Target, a DNA-binding MarR family transcriptional regulator from Micrococcales: MPDPSPEPRFDPLIHAPHRLRISAMLSQAGGIEFSEIQRRTGLSKSALSKHLGQLAEAGYARQAPFLRAGRSRLLVSLTETGREAYTGHVAALEKILAASRDERGST
Starting binder, a 67-residue minibinder: SNSSASESQKAFFKIWKELQKAIVAELDRQLKKGGSDEDKKIIKEKKKALKKYFKKYIKEFKKDMKE

This is the structural model for those sequences.
């Protein structure tokens, strides 16, 4: 059976500063409301919509309305593909940083 | 205060910039190790592409931070 370890793969779309921050937030939850992401990042509605749209175009994120107490909310989440892409991106970063420590960090 | 989200964005961007420096330094280290001409060519192309992305990301971040 193949090893289930994530395959390192640097992802330039995810690596953009705002998208990296957003992806990290979403990776730790099953979904986060749009307004909560906006509040935590400080992004304007239009800027956040743009970044989420770019992730959605790649198939990495989705936004879904859900109704609570008669009020429509927008839940943002990573797709399965997006979670795999994020995990692979983090693995690629970790591999780079581990190589640096091995070269410089001998005690 | 009212600007704490903006300060959080700026703090994140500083850390992100340090990460870019580390990525570039690692690629430079790989070039110094040597290897075949083909290996070096692959690393040089990767570094070139990443630097182009980094410039684009910085411009995009500053645009989105405009308040």
């Amino acid at each position: 059976m193949p090893d289930p370890s994530p395959e390192p793969r640097f992802d330039p779309l995810i690596h953009a500063p705002h998208r990296l921050r957003i992806s990290a937030m979403l990776s730790q939850a099953g979904g986060i409301e749009f307004s909560e992401i906006q509040r935590r990042t400080g992004l304007s509605k239009s800027a956040l919509s743009k970044h989420l749209g770019q992730l959605a175009e790649a198939g990495y994120a989705r936004q879904a309305p859900f109704l609570r107490a008669g009020r429509s909310r927008l839940l943002v989440s990573l797709t399965e593909t997006g979670r795999e892409a994020y995990t692979g991106h983090v693995a690629a970063l970790e591999k780079i940083l581990a190589a640096s420590r091995d070269e410089r960090g001998s005690t | 205060s009212n600007s704490s989200a903006s300060e959080s964005q700026k703090a994140f961007f500083k850390i992100w910039k340090e990460l870019q420096k580390a990525i570039v330094a690692e690629l430079d280290r790989q070039l110094k190790k040597g290897g075949s001409d083909e290996d070096k060519k692959i690393i040089k192309e990767k570094k070139k592409a990443l630097k182009k992305y980094f410039k684009k990301y910085i411009k995009e971040f500053k645009k989105d931070m405009k308040e």

No binding measurement enters this account: the structures and the effects of every replacement are computed predictions.

## Trial 1: A22I

Ala22 sat in helix 1 of the binder, on the side facing the target helix that carries Ile96 and Leu97. Its short methyl side chain came only marginally near those two residues. The replacement, A22I, kept the position nonpolar but made the side chain considerably larger.

For the A22I variant, the predicted binding affinity improved, and the variant became the parent for the next trial. In its model, Ile22 lay against target Leu97. Elsewhere, binder Gln9 now touched target Arg21, and binder Met65 touched target His18. The likely reason for the gain is that a larger nonpolar side chain covered more of a nonpolar patch that alanine had left mostly open.

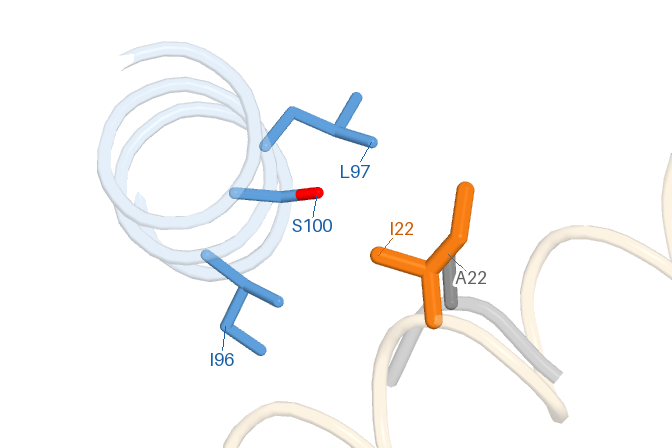
Close-up of A22I near target residues Ile96, Leu97 and Ser100, with the old side chain in gray, the new one in orange and the target's residues in blue. Only one of the repeated predictions is pictured each time, with dashes for its possible hydrogen bonds; the description keeps to bonds found in a majority of the models.

## Trial 2: E26Y

Glu26 lay one helical turn further along helix 1. In the parent it rested against target Ile96, a nonpolar partner for a charged side chain. E26Y exchanged the carboxylate for a large aromatic ring with a polar hydroxyl group.

According to the structural model, E26Y increased binding to the target, and it was carried forward. Tyr26 touched both Ile96 and Ala99 of the target. The small contacts that Gln9 and Met65 had gained in the previous trial disappeared, so the predicted improvement did not depend on them. An aromatic ring probably suited these nonpolar neighbors better than a negative charge did.

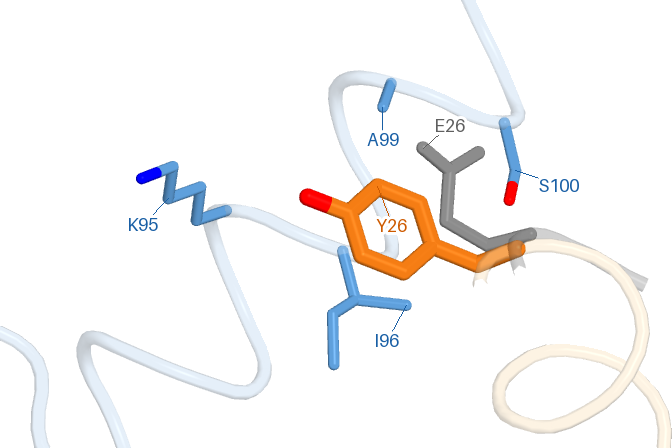
Close-up of E26Y beside target residues Lys95, Ile96, Ala99 and Ser100.

## Trial 3: E60W

Glu60, in helix 2 of the binder, faced a basic part of the target. It formed salt bridges with target Arg19 and Lys50 and also lay against target His51. E60W put a bulky, uncharged aromatic side chain in its place.

For the binder in complex with the target, the E60W variant was, by prediction, a strongly affinity-reducing change, and the parent was retained. The model no longer placed the binder on the target with confidence, so no new contacts can be described. A plausible cause is the loss of the negative charge opposite two positively charged residues.

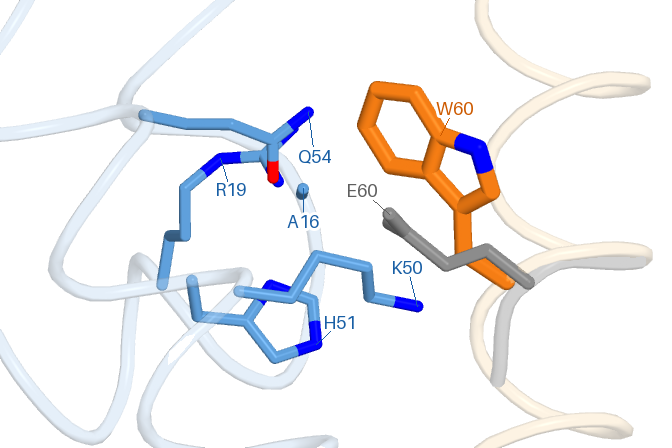
Close-up of E60W, laid onto the parent's pose, with target residues Ala16, Arg19, Lys50, His51 and Gln54.

## Trial 4: W16V

Trp16 occupied the middle of the helix 1 contact surface. Its side chain hydrogen-bonded to the backbone of target His15 and lay against target His15 and Pro17. W16V retained a nonpolar side chain, but a much smaller one that cannot form a hydrogen bond.

Basically, W16V was predicted to push binding sharply downward, and the parent stayed in place. The complex could not be modelled with confidence, which leaves the contacts of Val16 unknown. The result suggests that nonpolar character alone was not enough here, and that tryptophan's size, its hydrogen bond or both mattered.

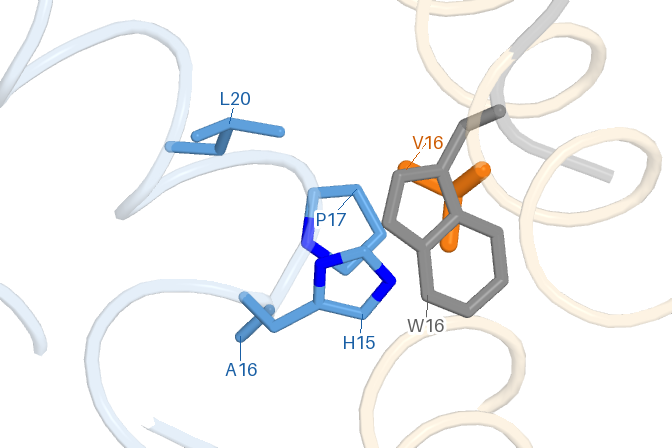
Close-up of W16V, laid onto the parent's pose, with target residues His15, Ala16, Pro17 and Leu20.

## Trial 5: F13R

Phe13, also in helix 1, lay against target Pro17. F13R replaced its aromatic ring with a long, positively charged side chain.

With F13R, the modelled binder held the target much less firmly, and the replacement was not kept. Again the prediction gave no dependable placement of the complex, and so no reliable contacts for Arg13. The probable reason is that a charged group was a poor substitute for an aromatic ring against a nonpolar proline.

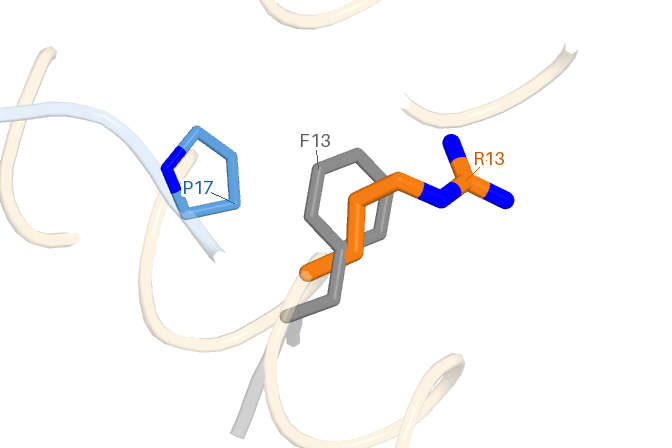
Close-up of F13R beside target residue Pro17.

## Trial 6: E60Y

This trial returned to Glu60, which in the parent still paired with target Arg19 and Lys50 and touched target His51. E60Y also removed the negative charge, but introduced a smaller aromatic side chain than tryptophan, and one carrying a hydroxyl group.

The binder with E60Y was expected to bind the target less avidly than the parent, which therefore remained unchanged. The predicted loss was plain, though smaller than that for E60W. Tyr60 made only a marginal approach to target His18. Binder Lys33 gained a salt bridge with target Glu103, while binder Glu67 lost its hydrogen bonds to target Ser44 and Ser46. As with tryptophan, the missing charge is the likeliest explanation.

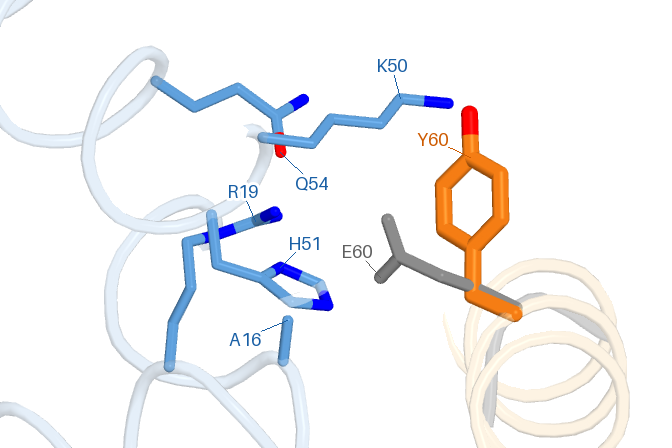
Close-up of E60Y with target residues Ala16, Arg19, Lys50, His51 and Gln54.

## Trial 7: F61A

Phe61, next to Glu60 in helix 2, lay against target Pro17 and His18. F61A cut the aromatic ring back to a methyl group.

For the F61A variant, the predicted binding affinity declined, and the parent was kept. Ala61 still touched Pro17, and its backbone formed a hydrogen bond to His18, but these contacts did not make up for the change. The lost aromatic surface probably accounts for the decline.

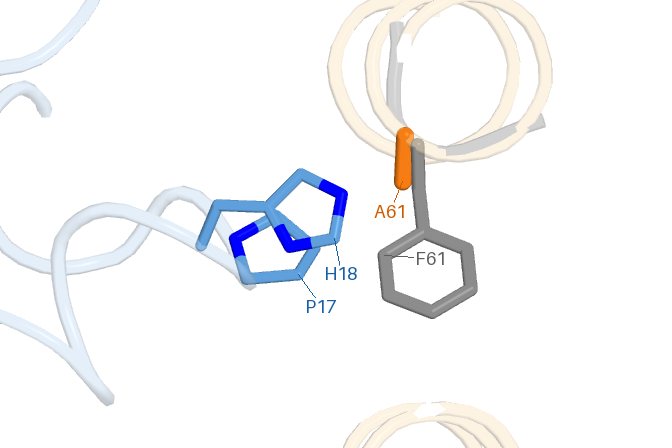
Close-up of F61A beside target residues Pro17 and His18.

## Trial 8: Q9M

Gln9 lay near the start of helix 1. Its side chain hydrogen-bonded to the backbone of target Thr41 and rested against the same residue. Q9M gave up that polar group for a flexible, largely nonpolar side chain of similar length.

According to the structural model, Q9M increased binding to the target, and the variant became the new parent. Met9 reached His18, Arg21 and Thr41 of the target. The broader contact probably outweighed the lost hydrogen bond.

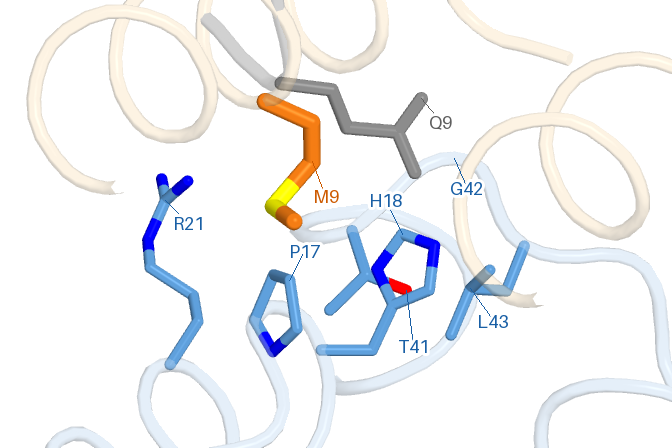
Close-up of Q9M with target residues Pro17, His18, Arg21, Thr41, Gly42 and Leu43.

## Trial 9: D64E

Asp64, in helix 2, formed a salt bridge with target Lys50 and a hydrogen bond to target His51, and touched target His18 and Ala47. D64E preserved the negative charge and lengthened the side chain by one carbon.

For the binder in complex with the target, the D64E variant was, by prediction, an affinity-neutral change, and the parent was not replaced. Glu64 kept the earlier contacts, gained a hydrogen bond to His18 and touched His51 more closely. At the same time, binder Glu60 lost its salt bridge with Arg19 and its contact with His51. The gains and losses may have offset one another.

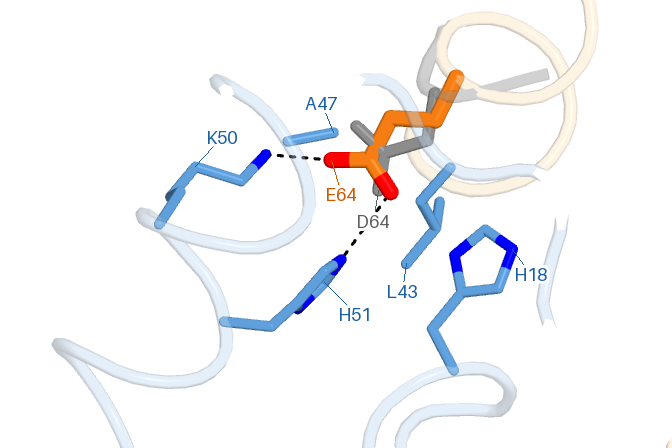
Close-up of D64E beside target residues His18, Leu43, Ala47, Lys50 and His51.

## Trial 10: Y57N

Tyr57 had one of the widest sets of contacts in helix 2. Its side chain hydrogen-bonded to the backbone of target Pro12 and lay against target Pro12, His15, Ala16 and Pro17. Y57N substituted a much smaller, polar side chain.

Basically, Y57N was predicted to push binding nowhere, and the parent stood. Asn57 touched only Ala16 and Pro17, while binder Leu19 gained a contact with target His15. That one gain does not clearly explain why so large a loss of contact carried no predicted cost.

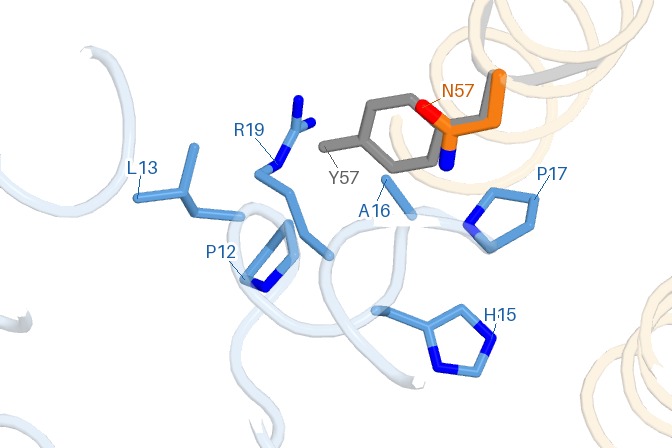
Close-up of Y57N with target residues Pro12, Leu13, His15, Ala16, Pro17 and Arg19.

## Trial 11: K17L

Lys17 was in helix 1 but had no lasting contact with the target. K17L exchanged its positive charge for a nonpolar side chain.

With K17L, the modelled binder held the target just as firmly, and the parent was left as it was. Leu17 made no lasting contact either, although binder Leu19 again touched target His15. The neutral result is in keeping with a position away from the interface.

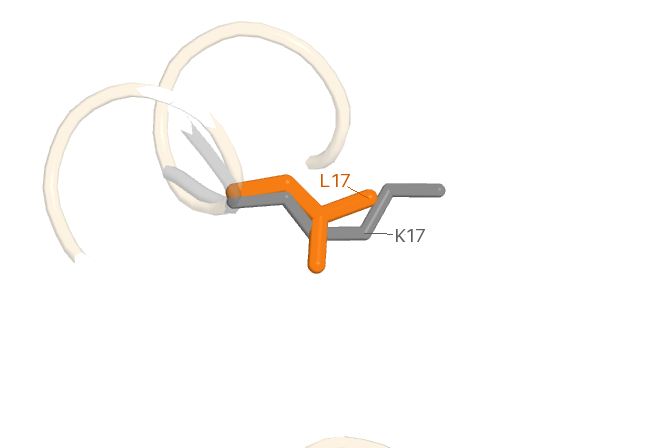
Close-up of K17L, where no target residue is close enough to be drawn.

## Trial 12: W16D

Trp16 was changed a second time, with its hydrogen bond to the backbone of target His15 and its contacts with His15 and Pro17 intact in the parent. W16D introduced a small, negatively charged side chain.

The binder with W16D was expected to bind the target far less avidly than the parent, and the replacement was dropped. No trustworthy pose emerged, so the contacts of Asp16 remain unknown. Aspartate lacks tryptophan's large aromatic surface, which probably contributed to the loss.

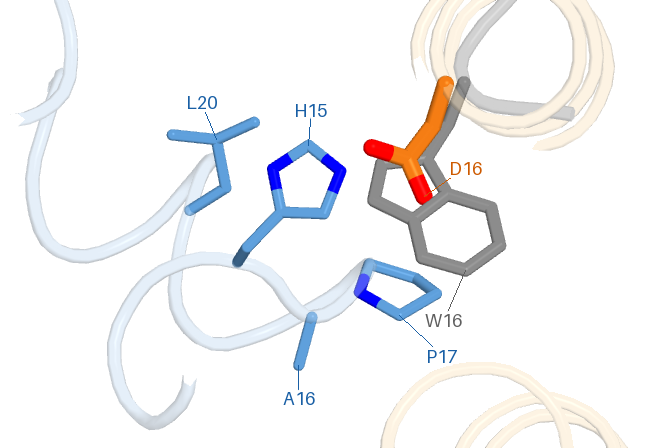
Close-up of W16D with target residues His15, Ala16, Pro17 and Leu20.

## Trial 13: W16R

The third replacement at this position began from the same tryptophan contacts with target His15 and Pro17. W16R supplied a long side chain able to form hydrogen bonds, but with a positive charge in place of the aromatic rings.

For the W16R variant, the predicted binding affinity fell steeply, and the parent was retained. Here too the model lacked a confident arrangement of the complex. Since arginine is long and polar, length and hydrogen-bonding capacity were evidently not sufficient, which points towards the aromatic surface.

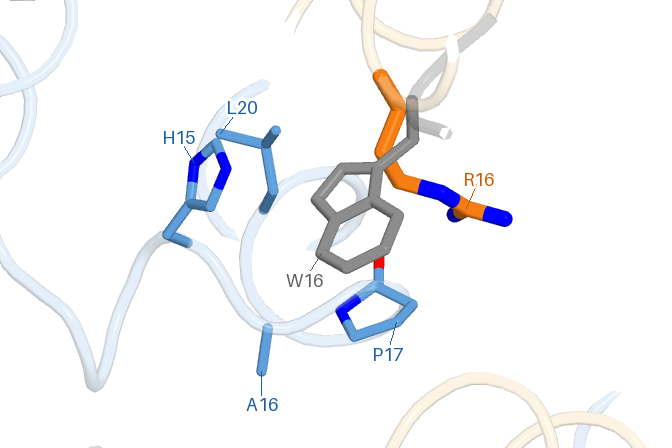
Close-up of W16R with target residues His15, Ala16, Pro17 and Leu20.

## Trial 14: E67A

Glu67, in the loop at the binder's C-terminal end, hydrogen-bonded to target Ser44 and Ser46. E67A removed the charged group that made those bonds.

According to the structural model, E67A left binding to the target unaffected, and the parent was kept. Ala67 came only marginally near Ser44. The two hydrogen bonds therefore seem to have added little to the prediction, perhaps because they lay at the end of the chain.

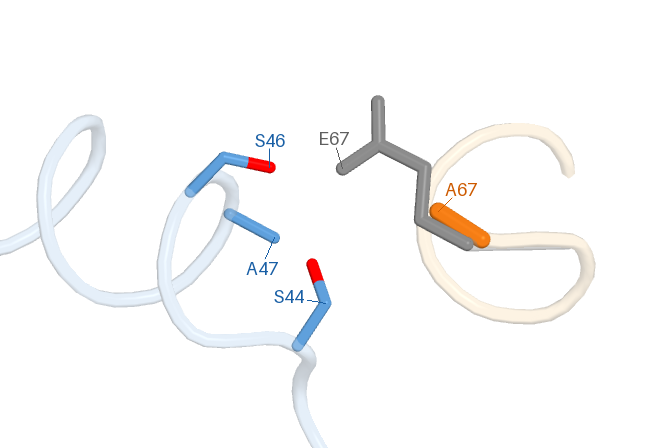
Close-up of E67A beside target residues Ser44, Ser46 and Ala47.

## Trial 15: S6K

Ser6, near the beginning of helix 1, made no lasting contact with the target. S6K replaced it with a much longer, positively charged side chain.

For the binder in complex with the target, the S6K variant was, by prediction, an affinity-enhancing change, and it became the parent. Lys6 lay against target Gly42. Its greater length probably allowed this contact, although one glycine neighbor explains the gain only in part.

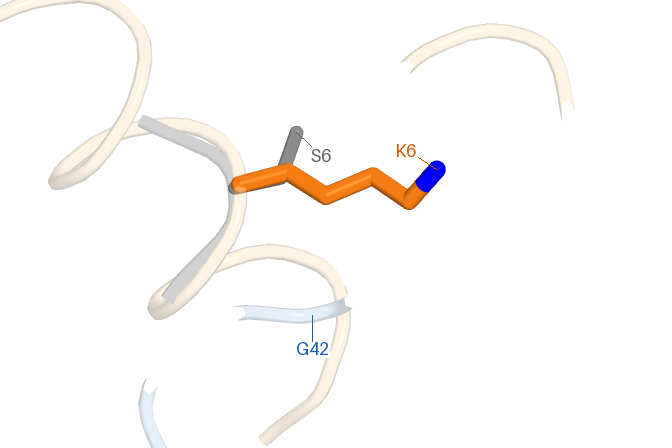
Close-up of S6K beside target residue Gly42.

## Trial 16: S8E

Ser8, in helix 1, hydrogen-bonded to target Arg21. S8E offered the same arginine a longer, negatively charged partner.

Basically, S8E was predicted to push binding nowhere, and the parent was not replaced. Glu8 did form a salt bridge with Arg21, but this brought no net predicted benefit over the serine hydrogen bond. The contacts do not show why.

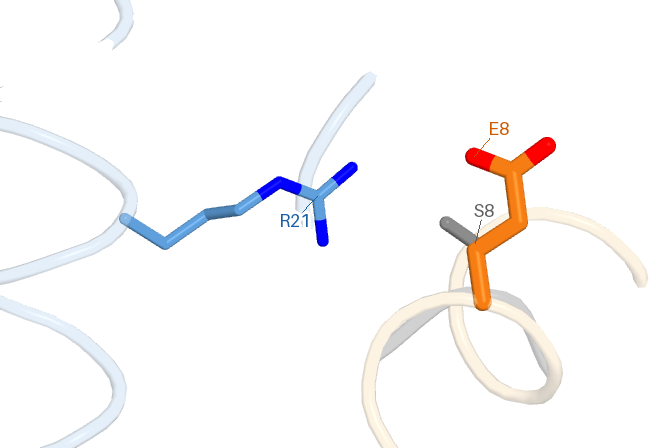
Close-up of S8E beside target residue Arg21.

## The final design

The best design overall was the parent left after the last trial, which combined A22I, E26Y, Q9M and S6K. Its predicted binding was far better than that of the starting binder, and its interface was modelled with confidence.

Final binder: SNSSAKESMKAFFKIWKELQKIIVAYLDRQLKKGGSDEDKKIIKEKKKALKKYFKKYIKEFKKDMKE

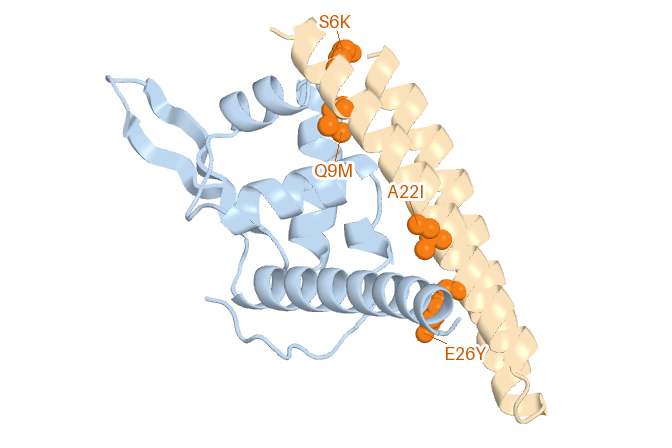
The whole final complex, with the target in pale blue, the binder in pale orange and the side chains that differ from the start as orange spheres.

## What this target favors in a binder

The predictions favored a binder whose first helix presents aromatic and nonpolar side chains to the target. Position 16 was the most closely examined: valine, aspartate and arginine all brought large predicted losses, so tryptophan should be kept against His15 and Pro17. Position 13 favored phenylalanine over arginine beside Pro17, and position 61, in helix 2, favored phenylalanine over alanine beside Pro17 and His18.

Around Ile96, Leu97 and Ala99 of the target, larger nonpolar or aromatic side chains were preferred, as isoleucine at position 22 and tyrosine at position 26 showed. Methionine at position 9 suited the surface formed by His18, Arg21 and Thr41. Lysine at position 6 also helped, for reasons the contacts only partly reveal.

The basic patch of Arg19 and Lys50 called for a negative charge. Glutamate at position 60 should not give way to tryptophan or tyrosine, while at position 64 aspartate and glutamate served equally well.

Other positions appeared more tolerant. Replacements at positions 8, 17, 57 and 67 changed little, even where contacts were lost or a salt bridge was gained, so a contact count alone is a poor guide. The main things to avoid are a charged side chain in place of the aromatic residues facing Pro17, and an uncharged one opposite Arg19 and Lys50. Each accepted replacement was tried in only one background, so its effect in a different binder remains uncertain.